# Designing a minibinder against a tautomerase domain protein

The target was a 4-oxalocrotonate tautomerase domain-containing protein from Paludifilum halophilum. Its binding site consisted mostly of loops, with a glutamine and a pair of prolines lying near several positively charged side chains.

Target sequence: MTMPVIHIYSPKSKAPQGLLARLSNEILDELQLPPNHAWMLWHPVSPENAFKPGWEGDQPAPIVVMYCKSRYTEEQVVRVMNIVQKVLSEKCSCDPDEIFMTVQRVHPYHLLARGTIWKG

Starting binder, a helical design of 68 residues: SEAERERQASELRRLLQQLMRQLQQGQRGTPANKQIIQAIMAVIEQLGKVSPDDAQDYRDALEDYLRQ

Predicted structure:
């Protein structure tokens, strides 16, 4: 089953080169997951469709939403958030203190993947 | 104990990550890759005894590799 799924929102039309692969690889290593189990989605948001102070400059910090299975510990989730902060600040050349990230845990029976309902 | 079971699962997941990397870096259809596939299957079976959800994740990944 594919989890986590990570959404990244930014005024930039394209992700910096290599960002999505590096995030996926580092998150997979942290969670000890097999290949292709961390989907990364870059969402460009044009300036007229966003109200976010700081996105008007040259080095906007992305907003991140991660969905993951409920079985991961708080410590694992914190380490993933630290990875995201580090990699995004480096690849986007933005202030790490300006990165906003939330993690939403998916309950058993709330995930359908590969034709199967995840039951925990 | 649950702590011992999790430690065991972590070791098996780490080994599976290494084997999957070797498989993806290797040449398809070679005897070396076939041996790696057999090793992966054996470790997945062991993982299934302590963490069935993790074992299924790796089983899915192996299946994806084999379908390519």
């Amino acid at each position: 089953m594919t989890m986590p799924v990570i959404h990244i929102y930014s005024p930039k039309s394209k992700a910096p080169q290599g960002l999505l692969a590096r995030l996926s690889n580092e998150i997979l290593d942290e969670l000890q997951l097999p290949p292709n189990h961390a989907w990364m989605l870059w969402h460009p948001v044009s300036p007229e469709n966003a109200f976010k102070p700081g996105w008007e400059g040259d080095q906007p910090a992305p907003i991140v939403v991660m969905y993951c299975k409920s079985r991961y510990t708080e410590e694992q989730v914190v380490r993933v958030m630290n990875i995201v902060q580090k990699v995004l600040s480096e690849k986007c050349s933005c202030d790490p203190d300006e990165i906003f990230m939330t993690v939403q845990r998916v309950h058993p029976y709330h995930l359908l993947a590969r034709g199967t309902i995840w039951k925990g | 104990s649950e702590a011992e079971r999790e430690r065991q699962a972590s070791e098996l997941r780490r080994l599976l990550q290494q084997l999957m990397r070797q498989l993806q870096q290797g040449q398809r259809g070679t005897p070396a890759n076939k041996q790696i596939i057999q090793a992966i299957m054996a470790v997945i079976e062991q993982l299934g005894k302590v963490s069935p959800d993790d074992a299924q994740d790796y089983r899915d990944a192996l299946e994806d590799y084999l379908r390519q």

At the outset, the binder's first helix ran past target Asp29, Gln32 and Pro35. Its third helix covered target Leu33 and Pro34 and presented acidic side chains to Lys69, Arg71 and Arg114. All structures and binding effects described here were inferred by computation, and none was measured. Each mutant was built from and compared with the working design, meaning the best sequence up to that point.

1. One would expect the R14K/Q17N/D60S/E63Q mutant to bind far more weakly than the starting design. Binder Gln17 had hydrogen bonded to the backbone of target Leu28 and Leu33, while binder Asp60 and Glu63 had formed salt bridges with target Arg114. Shortening the glutamine and removing both charges may have weakened the hold of both helices, but the mutant could not be placed reliably on the target, so its contacts were unknown.

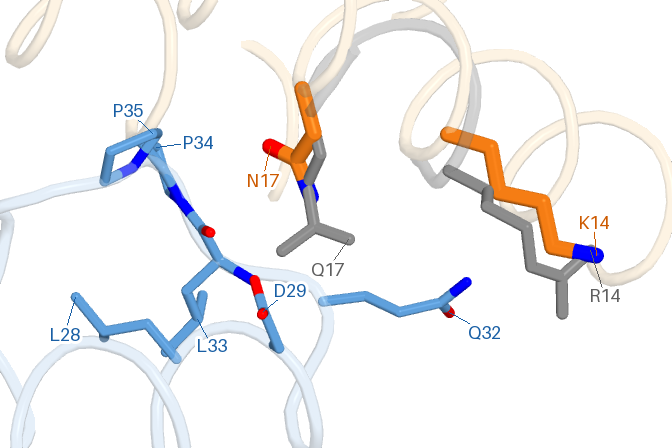
Q17N and R14K near target Leu28, Asp29 and Gln32 to Pro35, with old side chains in gray, new ones in orange and target residues in blue. The close-ups each come from a single predicted structure, whose polar contacts are dashed; the description keeps to bonds found in a majority of the models.

2. A61G likely left complex formation about the same. Ala61, in the binder's third helix, had rested against target Pro34, whereas glycine only grazed Pro34 and His37. The methyl group seemed to contribute little in this setting, and the starting design was retained.

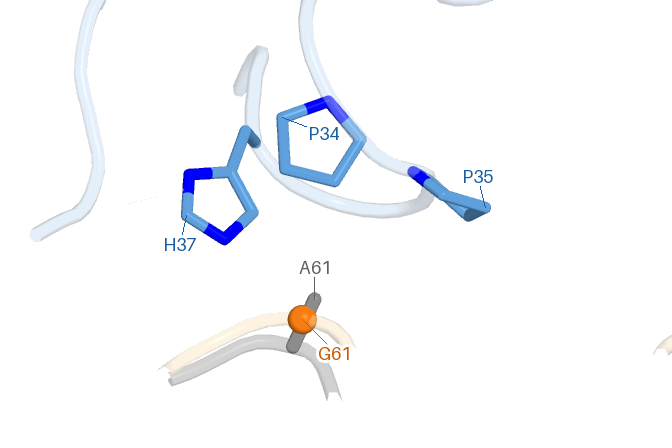
A61G beside target Pro34, Pro35 and His37.

3. By the model's reckoning, the R14F/R21V/Y58W/A61E mutant was a weaker binder than the working design. Valine gave up the salt bridge from binder Arg21 to target Asp29, and tryptophan lacked the hydrogen bond from binder Tyr58 to the backbone of target Gln32. The new Glu61 pressed against target Pro34 and Pro35, while binder Gln24 lost its contact with Pro35. A carboxylate may have been poorly suited to those nonpolar rings, though no substitution could be blamed alone.

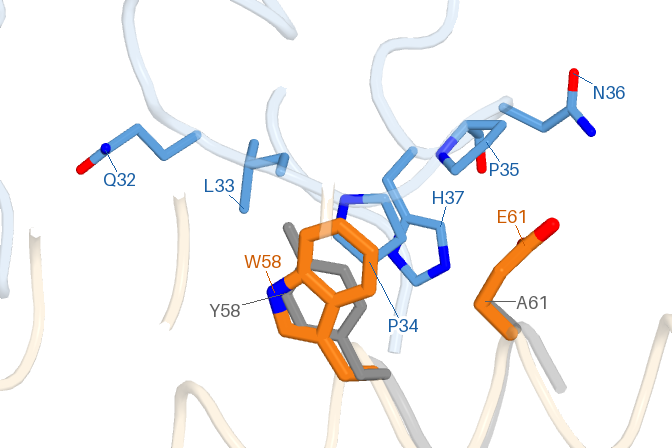
Y58W and A61E along the target loop from Gln32 to His37.

4. With S10H/R13K/R14T/Y58W introduced, the predicted affinity rose, and this became the working design. The first-helix changes gathered around target Gln32: His10 kept a backbone hydrogen bond and added packing, Lys13 lay against it without arginine's hydrogen bond, and Thr14 made a hydrogen bond where Arg14 had hardly made contact. Binder Trp58 covered target Leu33 and Pro34, as tyrosine had. A closer fit around Gln32 may have outweighed the loss of binder Gln17's bonds to the target backbone and binder Arg21's salt bridge.

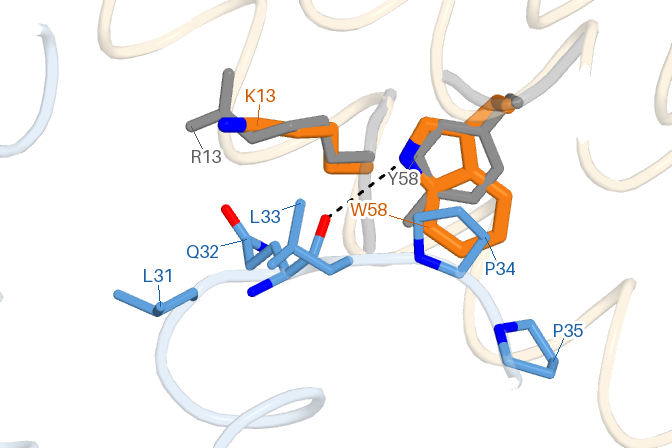
Y58W and R13K with target Leu31 to Pro35.

5. Modelled binding after R21M was about the same. Arg21, in the binder's first helix, no longer had a lasting contact with the target, and methionine found none either. With apparently little to lose or gain there, the working design kept its arginine.

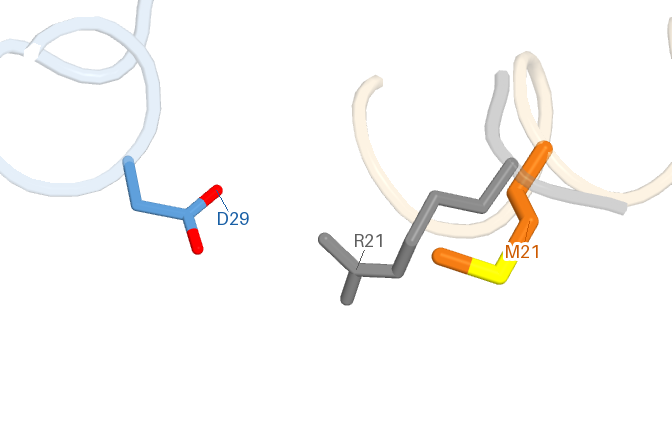
R21M near target Asp29.

6. The sequence containing T14E/D60Q was predicted to bind the target more loosely. Binder Glu14 lost the hydrogen bond that threonine had made to target Gln32. Binder Gln60 still bonded to the backbone of target Met1 and leaned on Arg114, but a neutral amide could not form a salt bridge, and binder Glu63's bridge to Arg114 disappeared as well. The cost could have come from either helix.

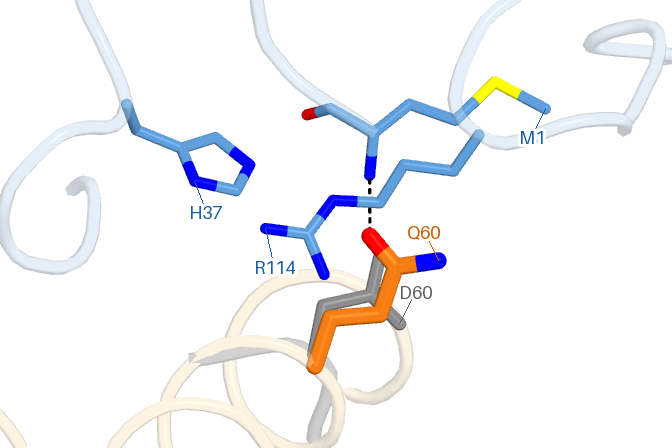
D60Q with target Met1, His37 and Arg114.

7. One would expect the Q17F/E63S mutant to bind much more weakly than the working design. Binder Gln17 had nestled against target Gln32 and hydrogen bonded to it, while phenylalanine, with no polar group to offer, merely brushed Asp29. On the third helix, the short, uncharged Ser63 no longer reached target Arg114. Both substitutions removed a polar interaction, and their shares of the loss could not be separated.

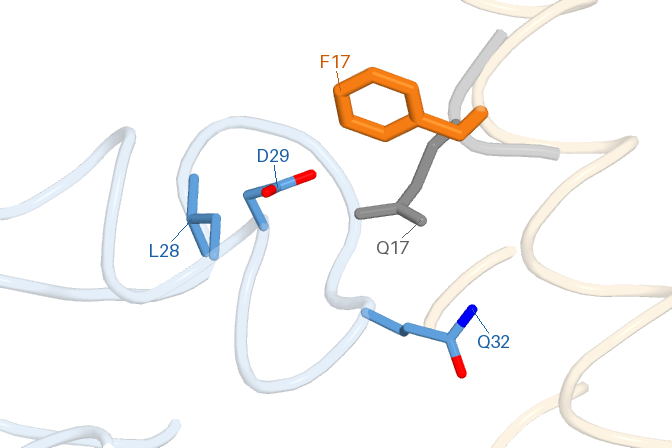
Q17F near target Leu28, Asp29 and Gln32.

8. K13N/D54T/D60Y/E63Y likely disfavored complex formation, and by a wide margin. Binder Asn13 still lay against target Gln32, but Thr54 lost the salt bridge to target Arg71, and neither tyrosine could replace the bridges to Arg114. Binder Tyr60 did rest on target Met1 and Arg114, whereas Tyr63 made no lasting contact. Stripping so much negative charge from a helix facing basic residues was a plausible cause.

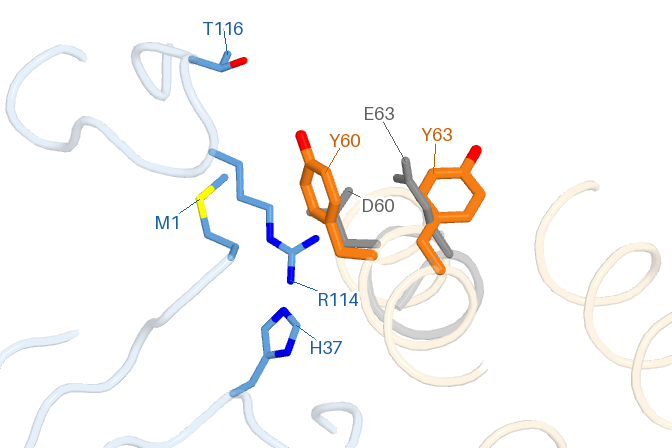
D60Y and E63Y with target Met1, His37, Arg114 and Thr116.

9. By the model's reckoning, the M41R/D60F mutant was about as good a binder as the working design, and it was not carried forward. Position 41, in the binder's second helix, did not engage the target with either side chain. Binder Phe60 gave up aspartate's hydrogen bond and salt bridge but lay against target Met1 and Arg114. This suggested that the charge at position 60 was dispensable, at least with a ring to supply packing and binder Glu63 still present.

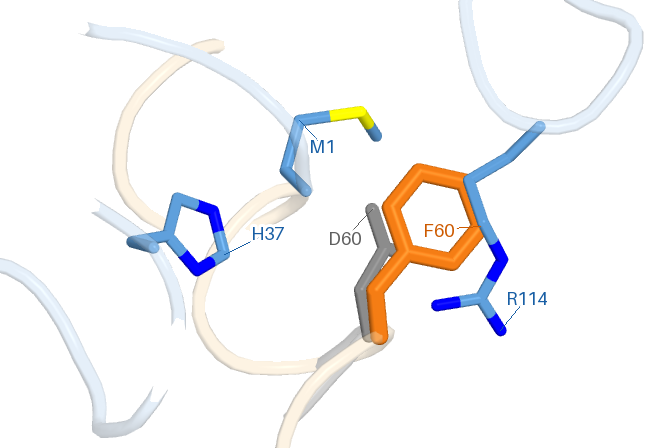
D60F with target Met1, His37 and Arg114.

10. With Q24M/W58Y introduced, the computed affinity held roughly steady, and the working design stayed as it was. Binder Tyr58 covered target Leu33 and Pro34 and regained its hydrogen bond to the Gln32 backbone, while binder Met24 largely lost glutamine's contact with target Pro35. Either aromatic residue appeared serviceable at position 58, although a gain and a loss might have cancelled.

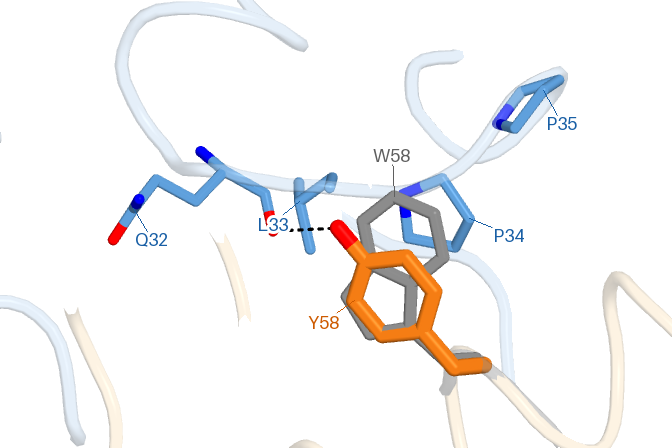
W58Y against target Gln32, Leu33, Pro34 and Pro35.

11. Predicted binding after D54Y/D64W was stronger, and both substitutions entered the working design. Binder Asp54 had formed a salt bridge with target Arg71. Tyrosine instead settled against Leu33 and Arg71 and hydrogen bonded to the backbone of target Leu31, making use of both its ring and its hydroxyl. Binder Trp64 gave up a salt bridge to target Arg114 and only skimmed Asn36. The contacts pointed to Tyr54 as the likelier source of the gain, but it was never tested alone.

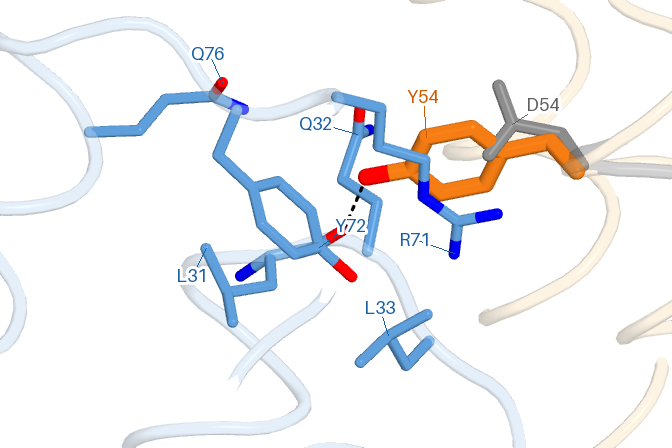
D54Y among target Leu31, Gln32, Leu33, Arg71, Tyr72 and Gln76.

12. The sequence containing H10L/T14Q/D57Q/W64H was computed to bind far more loosely. No dependable model of its complex emerged, leaving only the old contacts as clues. Binder Asp57 had paired with target Lys69 and Arg71 while touching Pro34 and His37, and binder His10 and Thr14 had hydrogen bonded to target Gln32. Neutralizing such a well-connected aspartate may have been costly, as may disturbing the partners of Gln32.

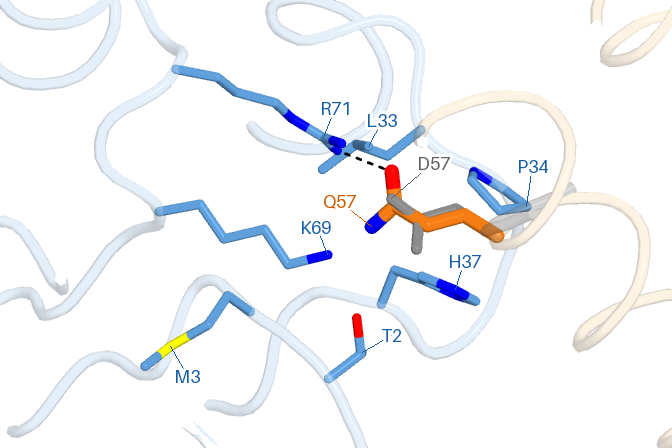
D57Q with nearby target residues, including Pro34, His37, Lys69 and Arg71.

13. One would expect the Q8R mutant to bind about as tightly as the working design. Neither glutamine nor arginine at this position in the binder's first helix made a persistent contact with the target, so the added charge had no evident partner. It was not kept.

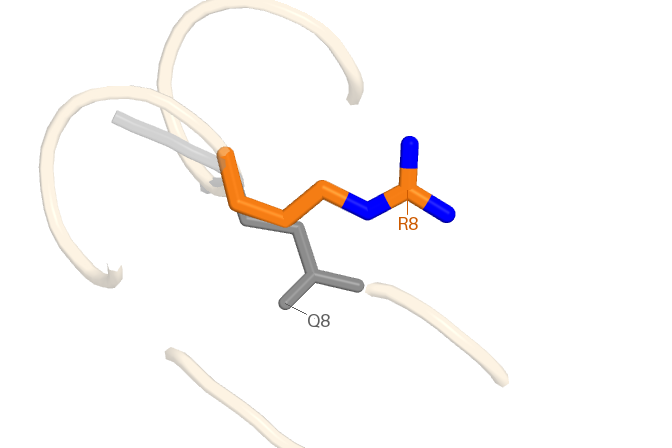
Q8R, with no target residue close enough to be drawn.

14. Q24N/W58Y/D60N/A61D likely disfavored complex formation. Binder Tyr58 preserved tryptophan's contacts, but Asn24 drew away from target Pro35, and Asn60 lost the salt bridge to target Arg114. Binder Asp61 made its own bridge to Arg114 and a hydrogen bond to target His37, while binder Asp53 parted from target Lys69. With gains as well as losses, the contacts did not fully explain the result, though placing a charge against target Pro34 may again have carried a penalty.

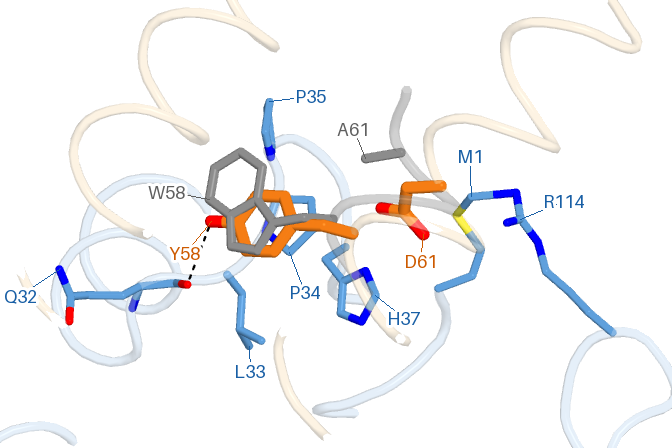
W58Y and A61D with target Met1, Gln32 to Pro35, His37 and Arg114.

15. By the model's reckoning, the H10L/W58F/W64H/R67K mutant was a weaker binder than the working design. Of histidine's contacts with target Gln32, binder Leu10 kept only the backbone hydrogen bond. Binder Phe58 still covered target Leu33 and Pro34, but it had no donor for the bond that Trp58 by then made to the Gln32 backbone. Binder His64 found no regular partner, and Lys67 brought a positive charge close to target Arg114. Lost hydrogen bonds and charge repulsion could both have contributed.

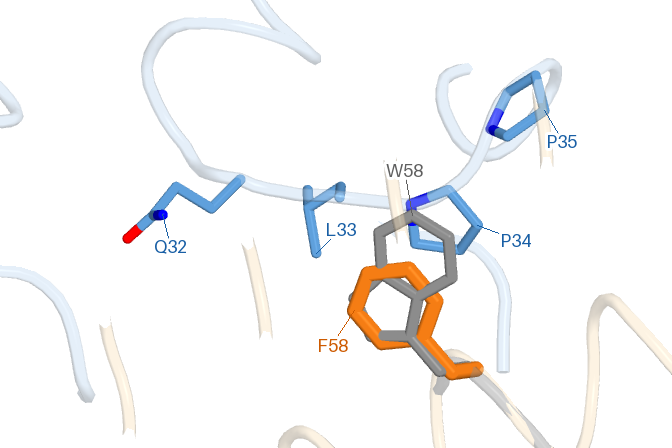
W58F against target Gln32, Leu33, Pro34 and Pro35.

16. With A61G introduced, the predicted affinity rose, and glycine joined the working design. As before, alanine's packing on target Pro34 gave way to glancing contacts with the loop. This time binder Asp57 gained a backbone hydrogen bond to target His37, and binder Gln17 bonded to target Gln32 and the Asp29 backbone, although binder Asp53 stopped packing against target Arg71. The same substitution had been neutral in the starting design, so removing the methyl group may have let the helices settle better only after the intervening changes.

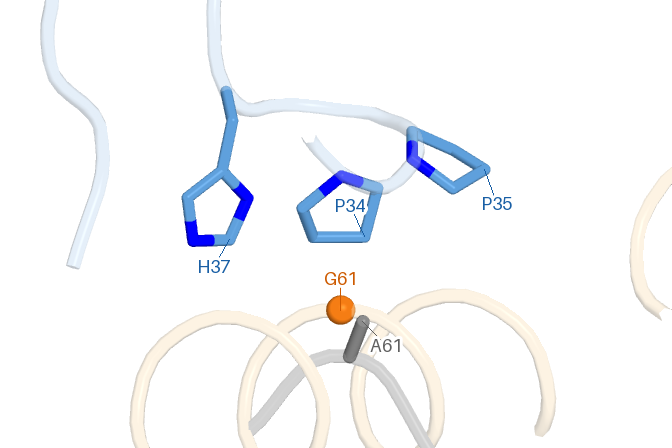
A61G next to target Pro34, Pro35 and His37.

That last mutant was the best design overall and was predicted to bind far better than the start. It carried S10H/R13K/R14T/D54Y/Y58W/A61G/D64W, and its interface was modelled with confidence.

Final sequence: SEAERERQAHELKTLLQQLMRQLQQGQRGTPANKQIIQAIMAVIEQLGKVSPDYAQDWRDGLEWYLRQ

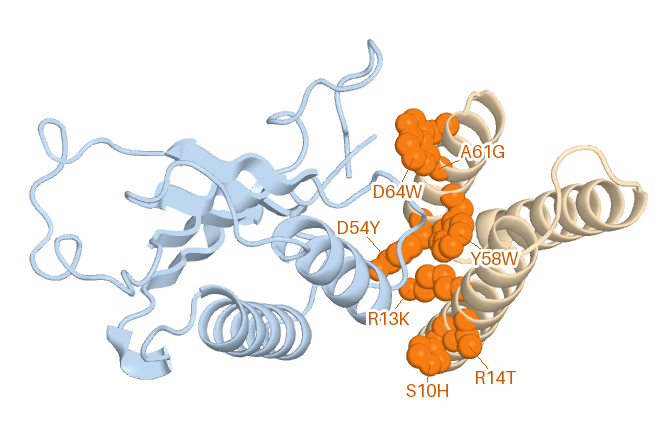
The whole final complex, with the target in pale blue, the binder in pale orange and side chains that differ from the start as orange spheres.

On the binder's first helix, the predictions favored polar side chains surrounding target Gln32. His10, Thr14 and Gln17 supplied hydrogen bonds and Lys13 added packing, while the nonpolar Met20 rested on target Pro35.

On the third helix, they favored aromatic residues that could both pack and donate a hydrogen bond to the target backbone: tyrosine at 54, against target Leu33, Arg71 and Tyr72, and tryptophan or tyrosine at 58, over Leu33 and Pro34. They also favored acids facing the basic residues, with binder Asp53 and Asp57 opposite target Lys69 and Arg71, and binder Asp60 and Glu63 opposite Arg114. Not every acid was needed, since position 60 tolerated phenylalanine and position 64 ended as a tryptophan against target Asn36. Position 61 did best when small, with glycine preferred in the final setting.

The changes to avoid, by these predictions, were replacing binder Gln17, Asp57 or Glu63, putting leucine at 10 or an acid at 61, and removing several acids that face the target's basic residues along with Glu63. Each of those came bundled with other substitutions, so they are best read as warnings whose individual costs remain uncertain.